The target is the N-terminal SAM-like domain of a phage integrase from Sphingomonadaceae. Its site is mostly helical and rich in basic side chains, with small nonpolar patches between them. The binder is a helical miniprotein of 70 residues.

Target sequence: MAEVILPAVIGPRATAEGKDLAWEITKLQAGATITVNSELVAAYQAASSPHSIRALSSDIEAFDLWCRRAGRTTLPATAETVGDYLDARAENGSKPASLARYKASIGKVHQLLELKDPTQAQLVKLRLSTAEQKSAIRRRKTRPRCYMPGGVA

Starting binder: QSEEEEIDELLDSFYDYIEEKYGKEAAQEFLELLENGIDLDLIKEFPKNMPDESEDFKEFFEKFKKEQKQ

Co-folded model of the target and the binder:
């Protein structure tokens, strides 16, 4: 008996209203066929500010670019790939708040695609915590401790 | 000067300020907000609403946690 499984191949549909999160997700490298639940993604975007959607799109695009250059699969990502990415960003100067956001963006996209979220693995949690601590130590060595009031633009 | 760099600078500055003024536990609470994908428009309110003391800081974070209702 044949063991060949014919996967369902349905691309996400474009919306007439222009660029949207589902469309941006279709640009990402995938290691297998992924069927996008368009209703779920649209509901998330409707509940989010445009700034948050742009940040999410930008963060996942950066992850995708890194994965392509490293010969890794973006979707679904492994815990090891996410950990390596966060370590690389930390070594390239990213600070704790940025690292936390990058991890959140990778996890959110996996959740929206109804994939197992690699960022919930204990390995990623531990590697993020370690990267944050190392980044904080480097920051103290390069800048005096003082209060710098006011926001940045 | 990309939008990503501006967001990174904003969030990193907030992290540094919170850690210095309120300690590592408060800074970790801020990281948890970011891990949950807090709306960036809400973060822009940090300079206007930053509490002076750690007791007020807990109330401040609880407000932001509520605004992220699941």
């Amino acid at each position: 008996m044949a063991e060949v499984i014919l996967p369902a191949v349905i691309g996400p549909r474009a919306t007439a209203e222009g660029k949207d999160l589902a469309w941006e997700i279709t640009k990402l490298q995938a290691g297998a066929t992924i069927t996008v639940n368009s209703e779920l993604v649209a509901a998330y975007q409707a509940a989010s500010s445009p700034h948050s959607i742009r940040a999410l799109s930008s963060d996942i695009e950066a992850f995708d670019l890194w994965c392509r250059r490293a010969g890794r699969t973006t979707l679904p990502a492994t815990a090891e790939t996410v950990g390596d990415y966060l370590d690389a960003r930390a070594e390239n100067g990213s600070k704790p708040a940025s690292l936390a956001r990058y991890k959140a963006s990778i996890g959110k996209v996996h959740q929206l695609l109804e994939l197992k979220d690699p960022t919930q693995a204990q390995l990623v949690k531990l590697r993020l915590s370690t990267a944050e601590q190392k980044s904080a130590i480097r920051r103290r060595k390069t800048r005096p401790r003082c209060y710098m009031p006011g926001g940045v633009a | 000067q990309s939008e990503e760099e501006e967001i990174d600078e904003l969030l990193d500055s907030f992290y540094d300020y919170i850690e210095e003024k309120y300690g590592k536990e408060a800074a970790q609470e801020f990281l948890e907000l970011l891990e949950n994908g807090i709306d960036l428009d809400l973060i822009k309110e940090f300079p206007k609403n930053m509490p002076d003391e750690s007791e007020d800081f807990k109330e401040f974070f609880e407000k932001f946690k509520k605004e992220q209702k699941q």

All structures and binding effects here are computed, not measured, and may be mistaken.

Round 1 tries K24E, and the model says the interface holds about level. Binder Lys24, in helix 2, sits near the target's like-charged Arg140. Glutamate removes that pairing but finds no lasting partner, so the starting binder remains the working design.

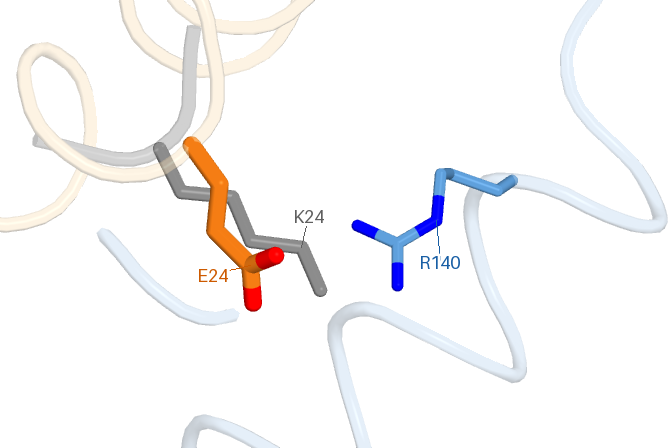
K24E near target Arg140, with the old side chain in gray, the new one in orange and target residues in blue. Here and below, any dashes link polar atoms that lie close in one sampled model; some don't hold up in repeat predictions, and the text doesn't count them.

In round 2, the prediction for D12W with Y15I is a large loss. In binder helix 1, Asp12 hydrogen-bonds to the side chain and backbone of target Ser98 and lies against Lys95, while binder Tyr15 rests on target Pro96. The variant cannot be placed reliably, and either edit could be responsible.

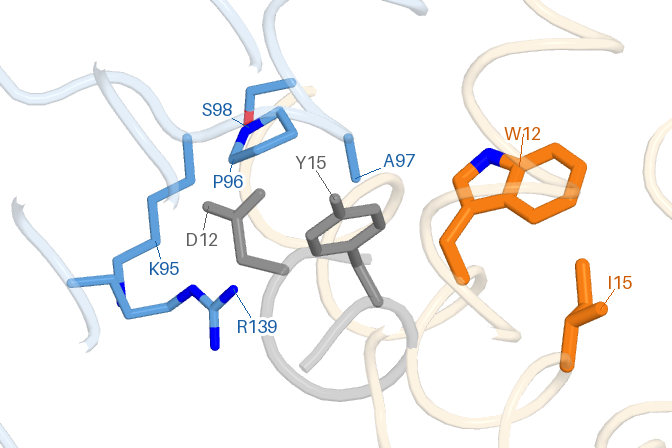
D12W and Y15I laid onto the earlier pose, with target Lys95, Pro96 and Ser98.

Round 3 pairs D12W with E19Q, and predicted binding is far below the working design, again without a trustworthy pose. Glutamine cannot keep binder Glu19's salt bridge to target Arg140. D12W is the common suspect, since a bulky indole cannot accept hydrogen bonds as aspartate does, but it is not tested alone.

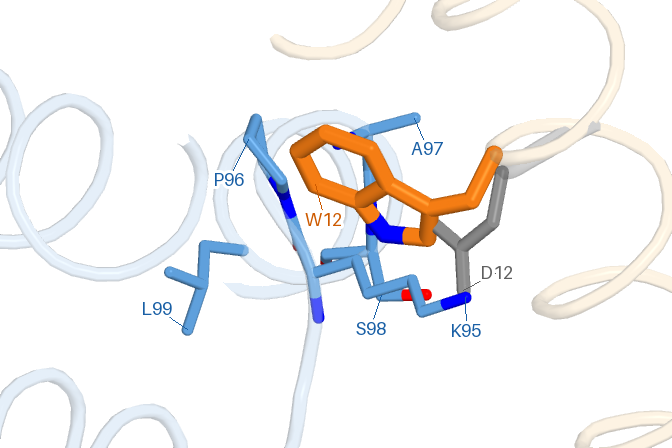
D12W laid onto the earlier pose, with target Lys95, Ala97 and Ser98.

With L34Y in round 4, computed binding comes out far weaker. Binder Leu34, in helix 2, meets target Ala97. The tyrosine variant has no dependable pose, so crowding of this small nonpolar contact by the ring is only an inference.

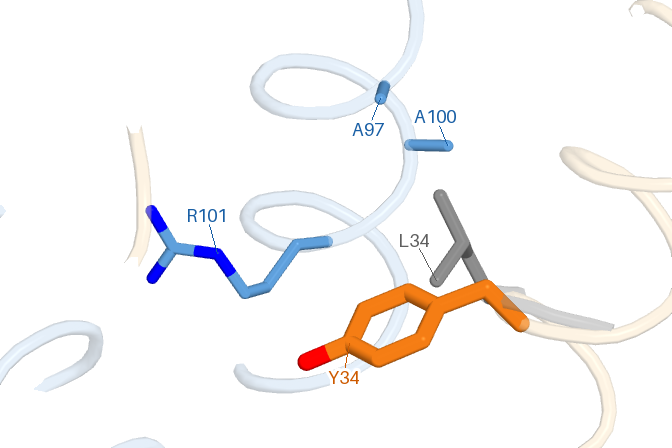
L34Y with target Ala97, Ala100 and Arg101.

For round 5, the model says E35A with K44R changes little. Binder Glu35 touches target Ala100 and Leu128 but sits near acidic Glu132. Alanine sheds both the repulsion and the Leu128 contact, perhaps an even trade, and its backbone hydrogen-bonds to target Lys103. Binder residue 44 only grazes target His51 either way. Neither edit is kept.

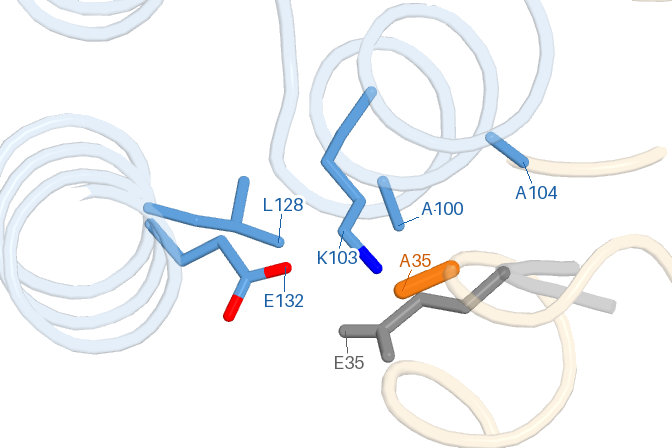
E35A with target Ala100, Lys103, Leu128 and Glu132.

The predicted result for S13W in round 6 is a loss. Binder Ser13 has no regular partner, whereas tryptophan reaches target Tyr147, Met148 and Pro149 and hydrogen-bonds to the Tyr147 backbone. Elsewhere, binder Asp39 loses its bond to the target's Ser49 backbone. Extra contact near the target's C-terminus may not pay for that disturbance.

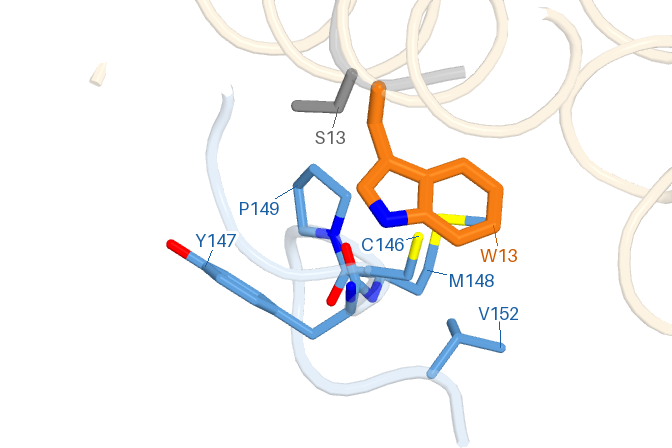
S13W with target Tyr147, Met148 and Pro149.

Round 7 tests Y15H, and modelled binding improves, so it joins the working design. Histidine meets target Pro96 just as tyrosine does. Binder Leu11 gains contact with target Arg101, while binder Leu31 leaves target Glu132. The smaller ring may let helix 1 settle better, though the contacts don't establish why.

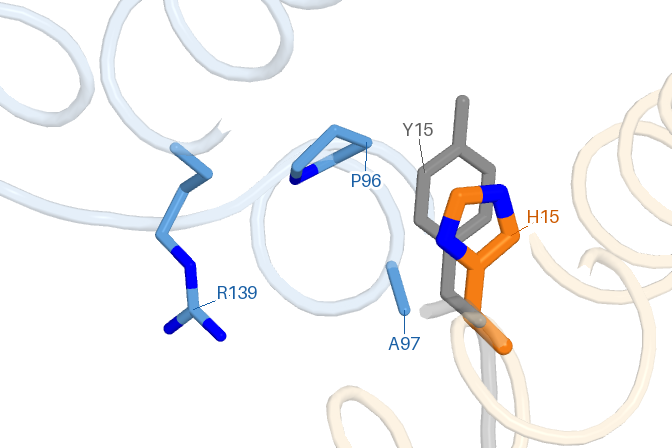
Y15H with target Pro96, Ala97 and Arg139.

With D16P and N36E in round 8, predicted binding comes out weaker. Binder Asp16 forms a salt bridge with target Arg139, which proline merely touches, and proline also tends to distort helices. Binder residue 36 skims target Ala104 in both forms. D16P is the likelier cause, though it is not isolated.

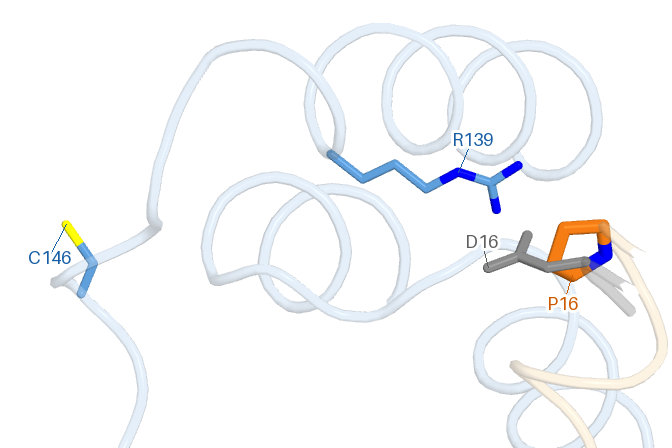
D16P with target Arg139 and Cys146.

In round 9, the model says I7T with K44Y strengthens the interface, and both carry forward. Binder Ile7 touches target His51, Ala55 and Arg101, while threonine keeps only Arg101. In binder helix 3, Tyr44 keeps the lysine's contact with His51 but not its hydrogen bond. An aromatic ring may suit that histidine, but the thinner contacts don't explain the gain, and neither edit can claim it alone.

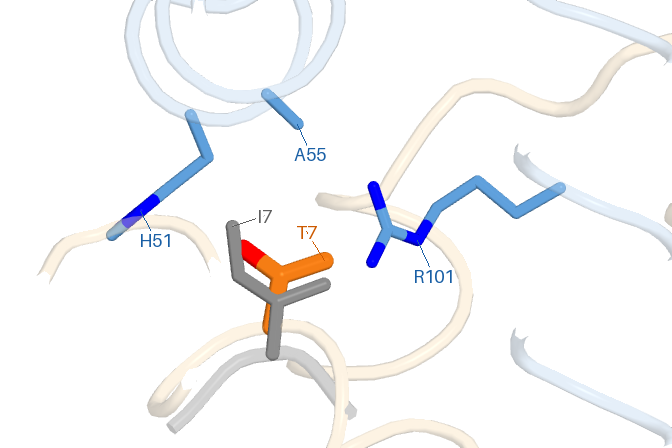
I7T with target His51, Ala55 and Arg101.

The prediction for round 10, E3Q with D8Q, is a large loss. Binder Gln3 keeps contact with target Arg54 and adds a hydrogen bond. Binder Asp8 forms a salt bridge with target Arg101 and hydrogen bonds with Ser98 and Tyr102, of which glutamine retains only Tyr102. Losing that network looks costly, although both edits remove negative charge facing a basic surface.

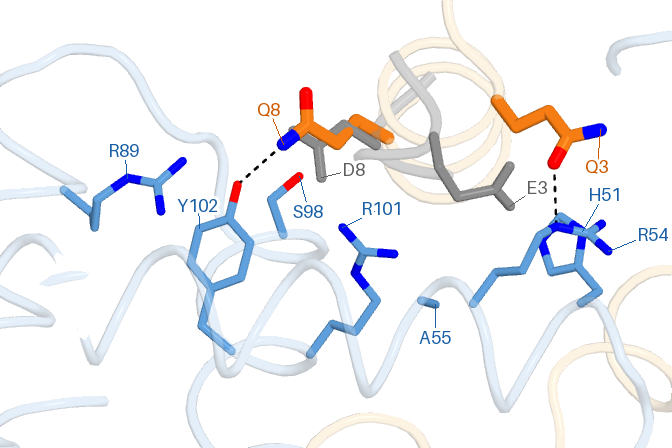
D8Q and E3Q with target Arg54, Ser98, Arg101 and Tyr102.

Round 11 combines E35A with Q68L, and computed binding is comparable to the working design, which stays unchanged. Binder Ala35 again gives up target Leu128 and escapes Glu132. Binder residue 68, in helix 4, makes no consistent target contact in either form.

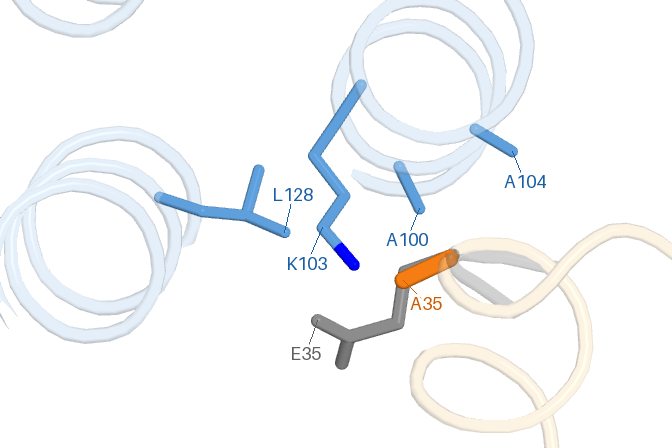
E35A with target Ala100, Lys103 and Leu128.

With E4R and H15E in round 12, predicted binding comes out weaker. Binder Glu4 forms a salt bridge with target Arg89 but lies near acidic Asp59. Arginine reaches target Ser58, Ala62 and Tyr102, yet now faces Arg89 with like charge. Binder Glu15 keeps the histidine's contact with target Ala97, though a carboxylate seems ill suited there. Either edit could account for the drop.

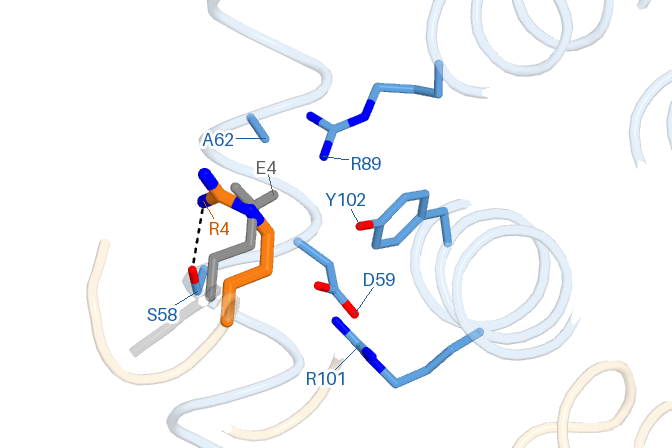
E4R with target Ser58, Asp59, Ala62, Arg89 and Tyr102.

For round 13, the model says E4M with I38A strengthens the interface, and both enter the working design. Binder Met4 gives up the Arg89 salt bridge and lies against target Ala62 and Tyr102, with no charge to repel Asp59 or Arg89. In a binder loop, Ile38 only brushes target Ser52, and alanine has no stable contact. The pose moves, bringing binder Asp8 against Tyr102. Methionine is the plausible driver, but I38A may contribute.

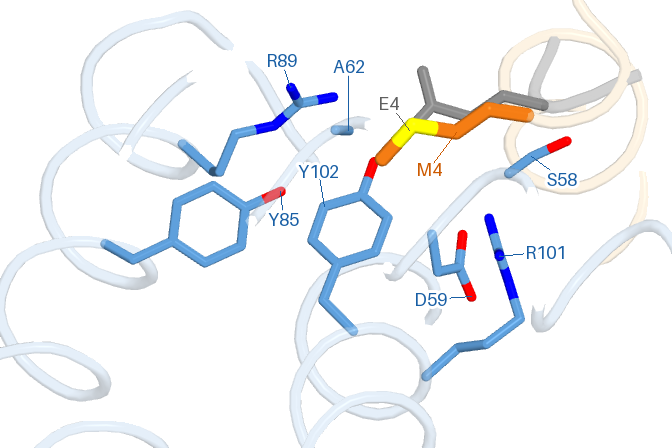
E4M with target Asp59, Ala62, Arg89 and Tyr102.

The prediction for Q28K with E35A in round 14 is essentially no change, and neither is adopted. Binder residue 28 has no persistent target contact before or after. Binder Ala35 makes its usual trade, retaining target Ala100 and the backbone bond to Lys103.

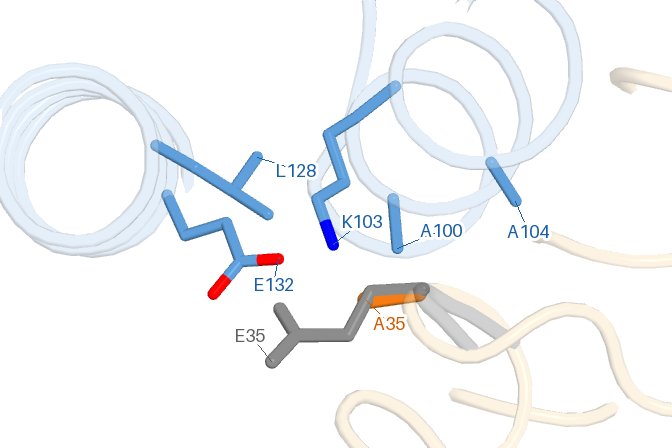
E35A with target Ala100, Lys103, Leu128 and Glu132.

Round 15 combines K24E with E35A, and modelled binding is comparable to the working design, so neither is kept. The binder loses its like-charge pairings with target Arg140 and Glu132, but neither edited residue gains a partner. These repulsions appear to cost little.

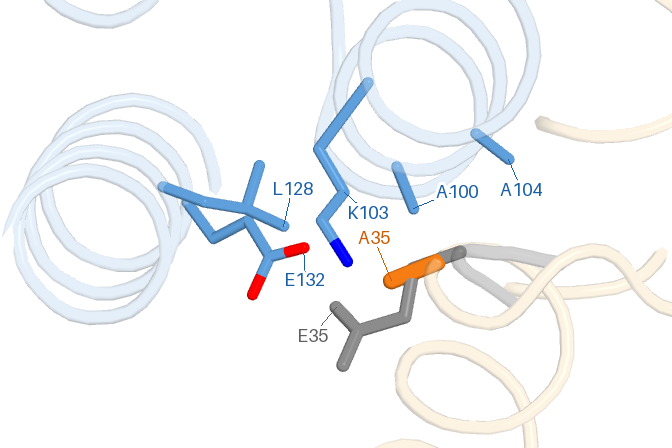
E35A beside target Ala100, Leu128 and Glu132.

With M4Q and L11E in round 16, computed binding comes out weaker. Binder Gln4 hydrogen-bonds to target Asp59 and Arg89 and keeps Tyr102, but loses Ala62. Binder Glu11 adds a salt bridge to target Arg101, which leucine simply rests against. The pose shifts, and binder Glu3 loses its salt bridge to target Arg54. The new polar contacts may not repay the cost of stripping water from these groups, though the edits cannot be separated.

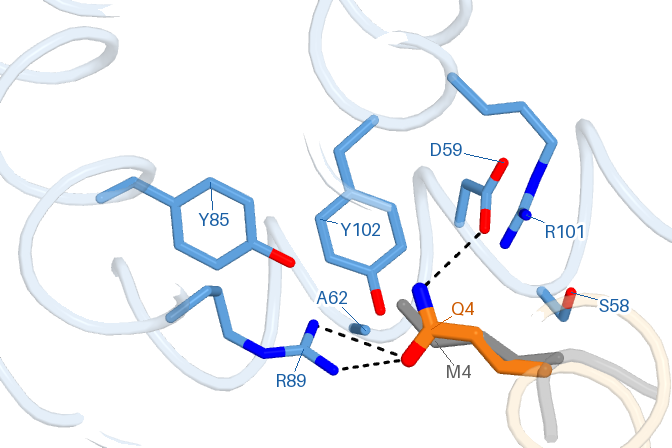
M4Q with target Asp59, Ala62, Arg89 and Tyr102.

The best design overall comes from round 13 and carries E4M, I7T, Y15H, I38A and K44Y. It is predicted to bind far better than the start, with a confidently modelled interface.

Final binder: QSEMEETDELLDSFHDYIEEKYGKEAAQEFLELLENGADLDLIYEFPKNMPDESEDFKEFFEKFKKEQKQ

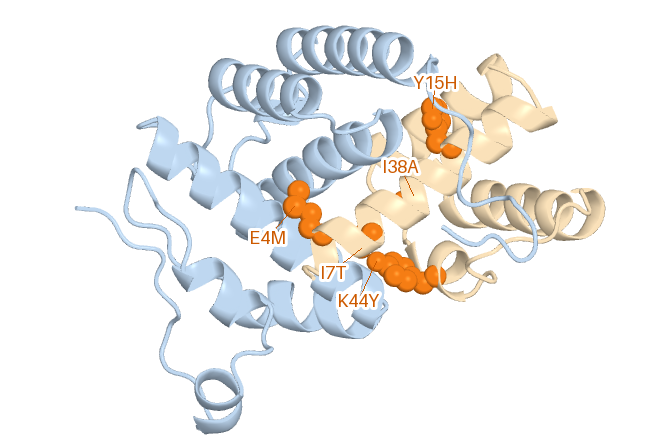
The whole final complex, with the target in pale blue, the binder in pale orange and side chains that differ from the start as orange spheres.

The predictions favor a binder whose helix 1 presents acids to the target's basic and polar groups: Asp8 to Arg101, Ser98 and Tyr102, Asp12 to Ser98, and Glu3 to Arg54. Between these, they favor uncharged side chains: Met4 on target Ala62 and Tyr102, Thr7 and Leu11 on Arg101, and His15 on Pro96 and Ala97. Binder Leu31 and Leu34 also cover Ala97, while Tyr44 meets target His51. Among the kept edits, only Y15H is supported on its own.

The predictions argue against tyrosine at binder position 34 and tryptophan at 13. On the evidence of paired edits, they also disfavor tryptophan at 12, proline at 16, neutralizing 3 and 8 together, and arginine or glutamine at 4. The substitutions tried at 24, 28, 35 and 68 make little predicted difference.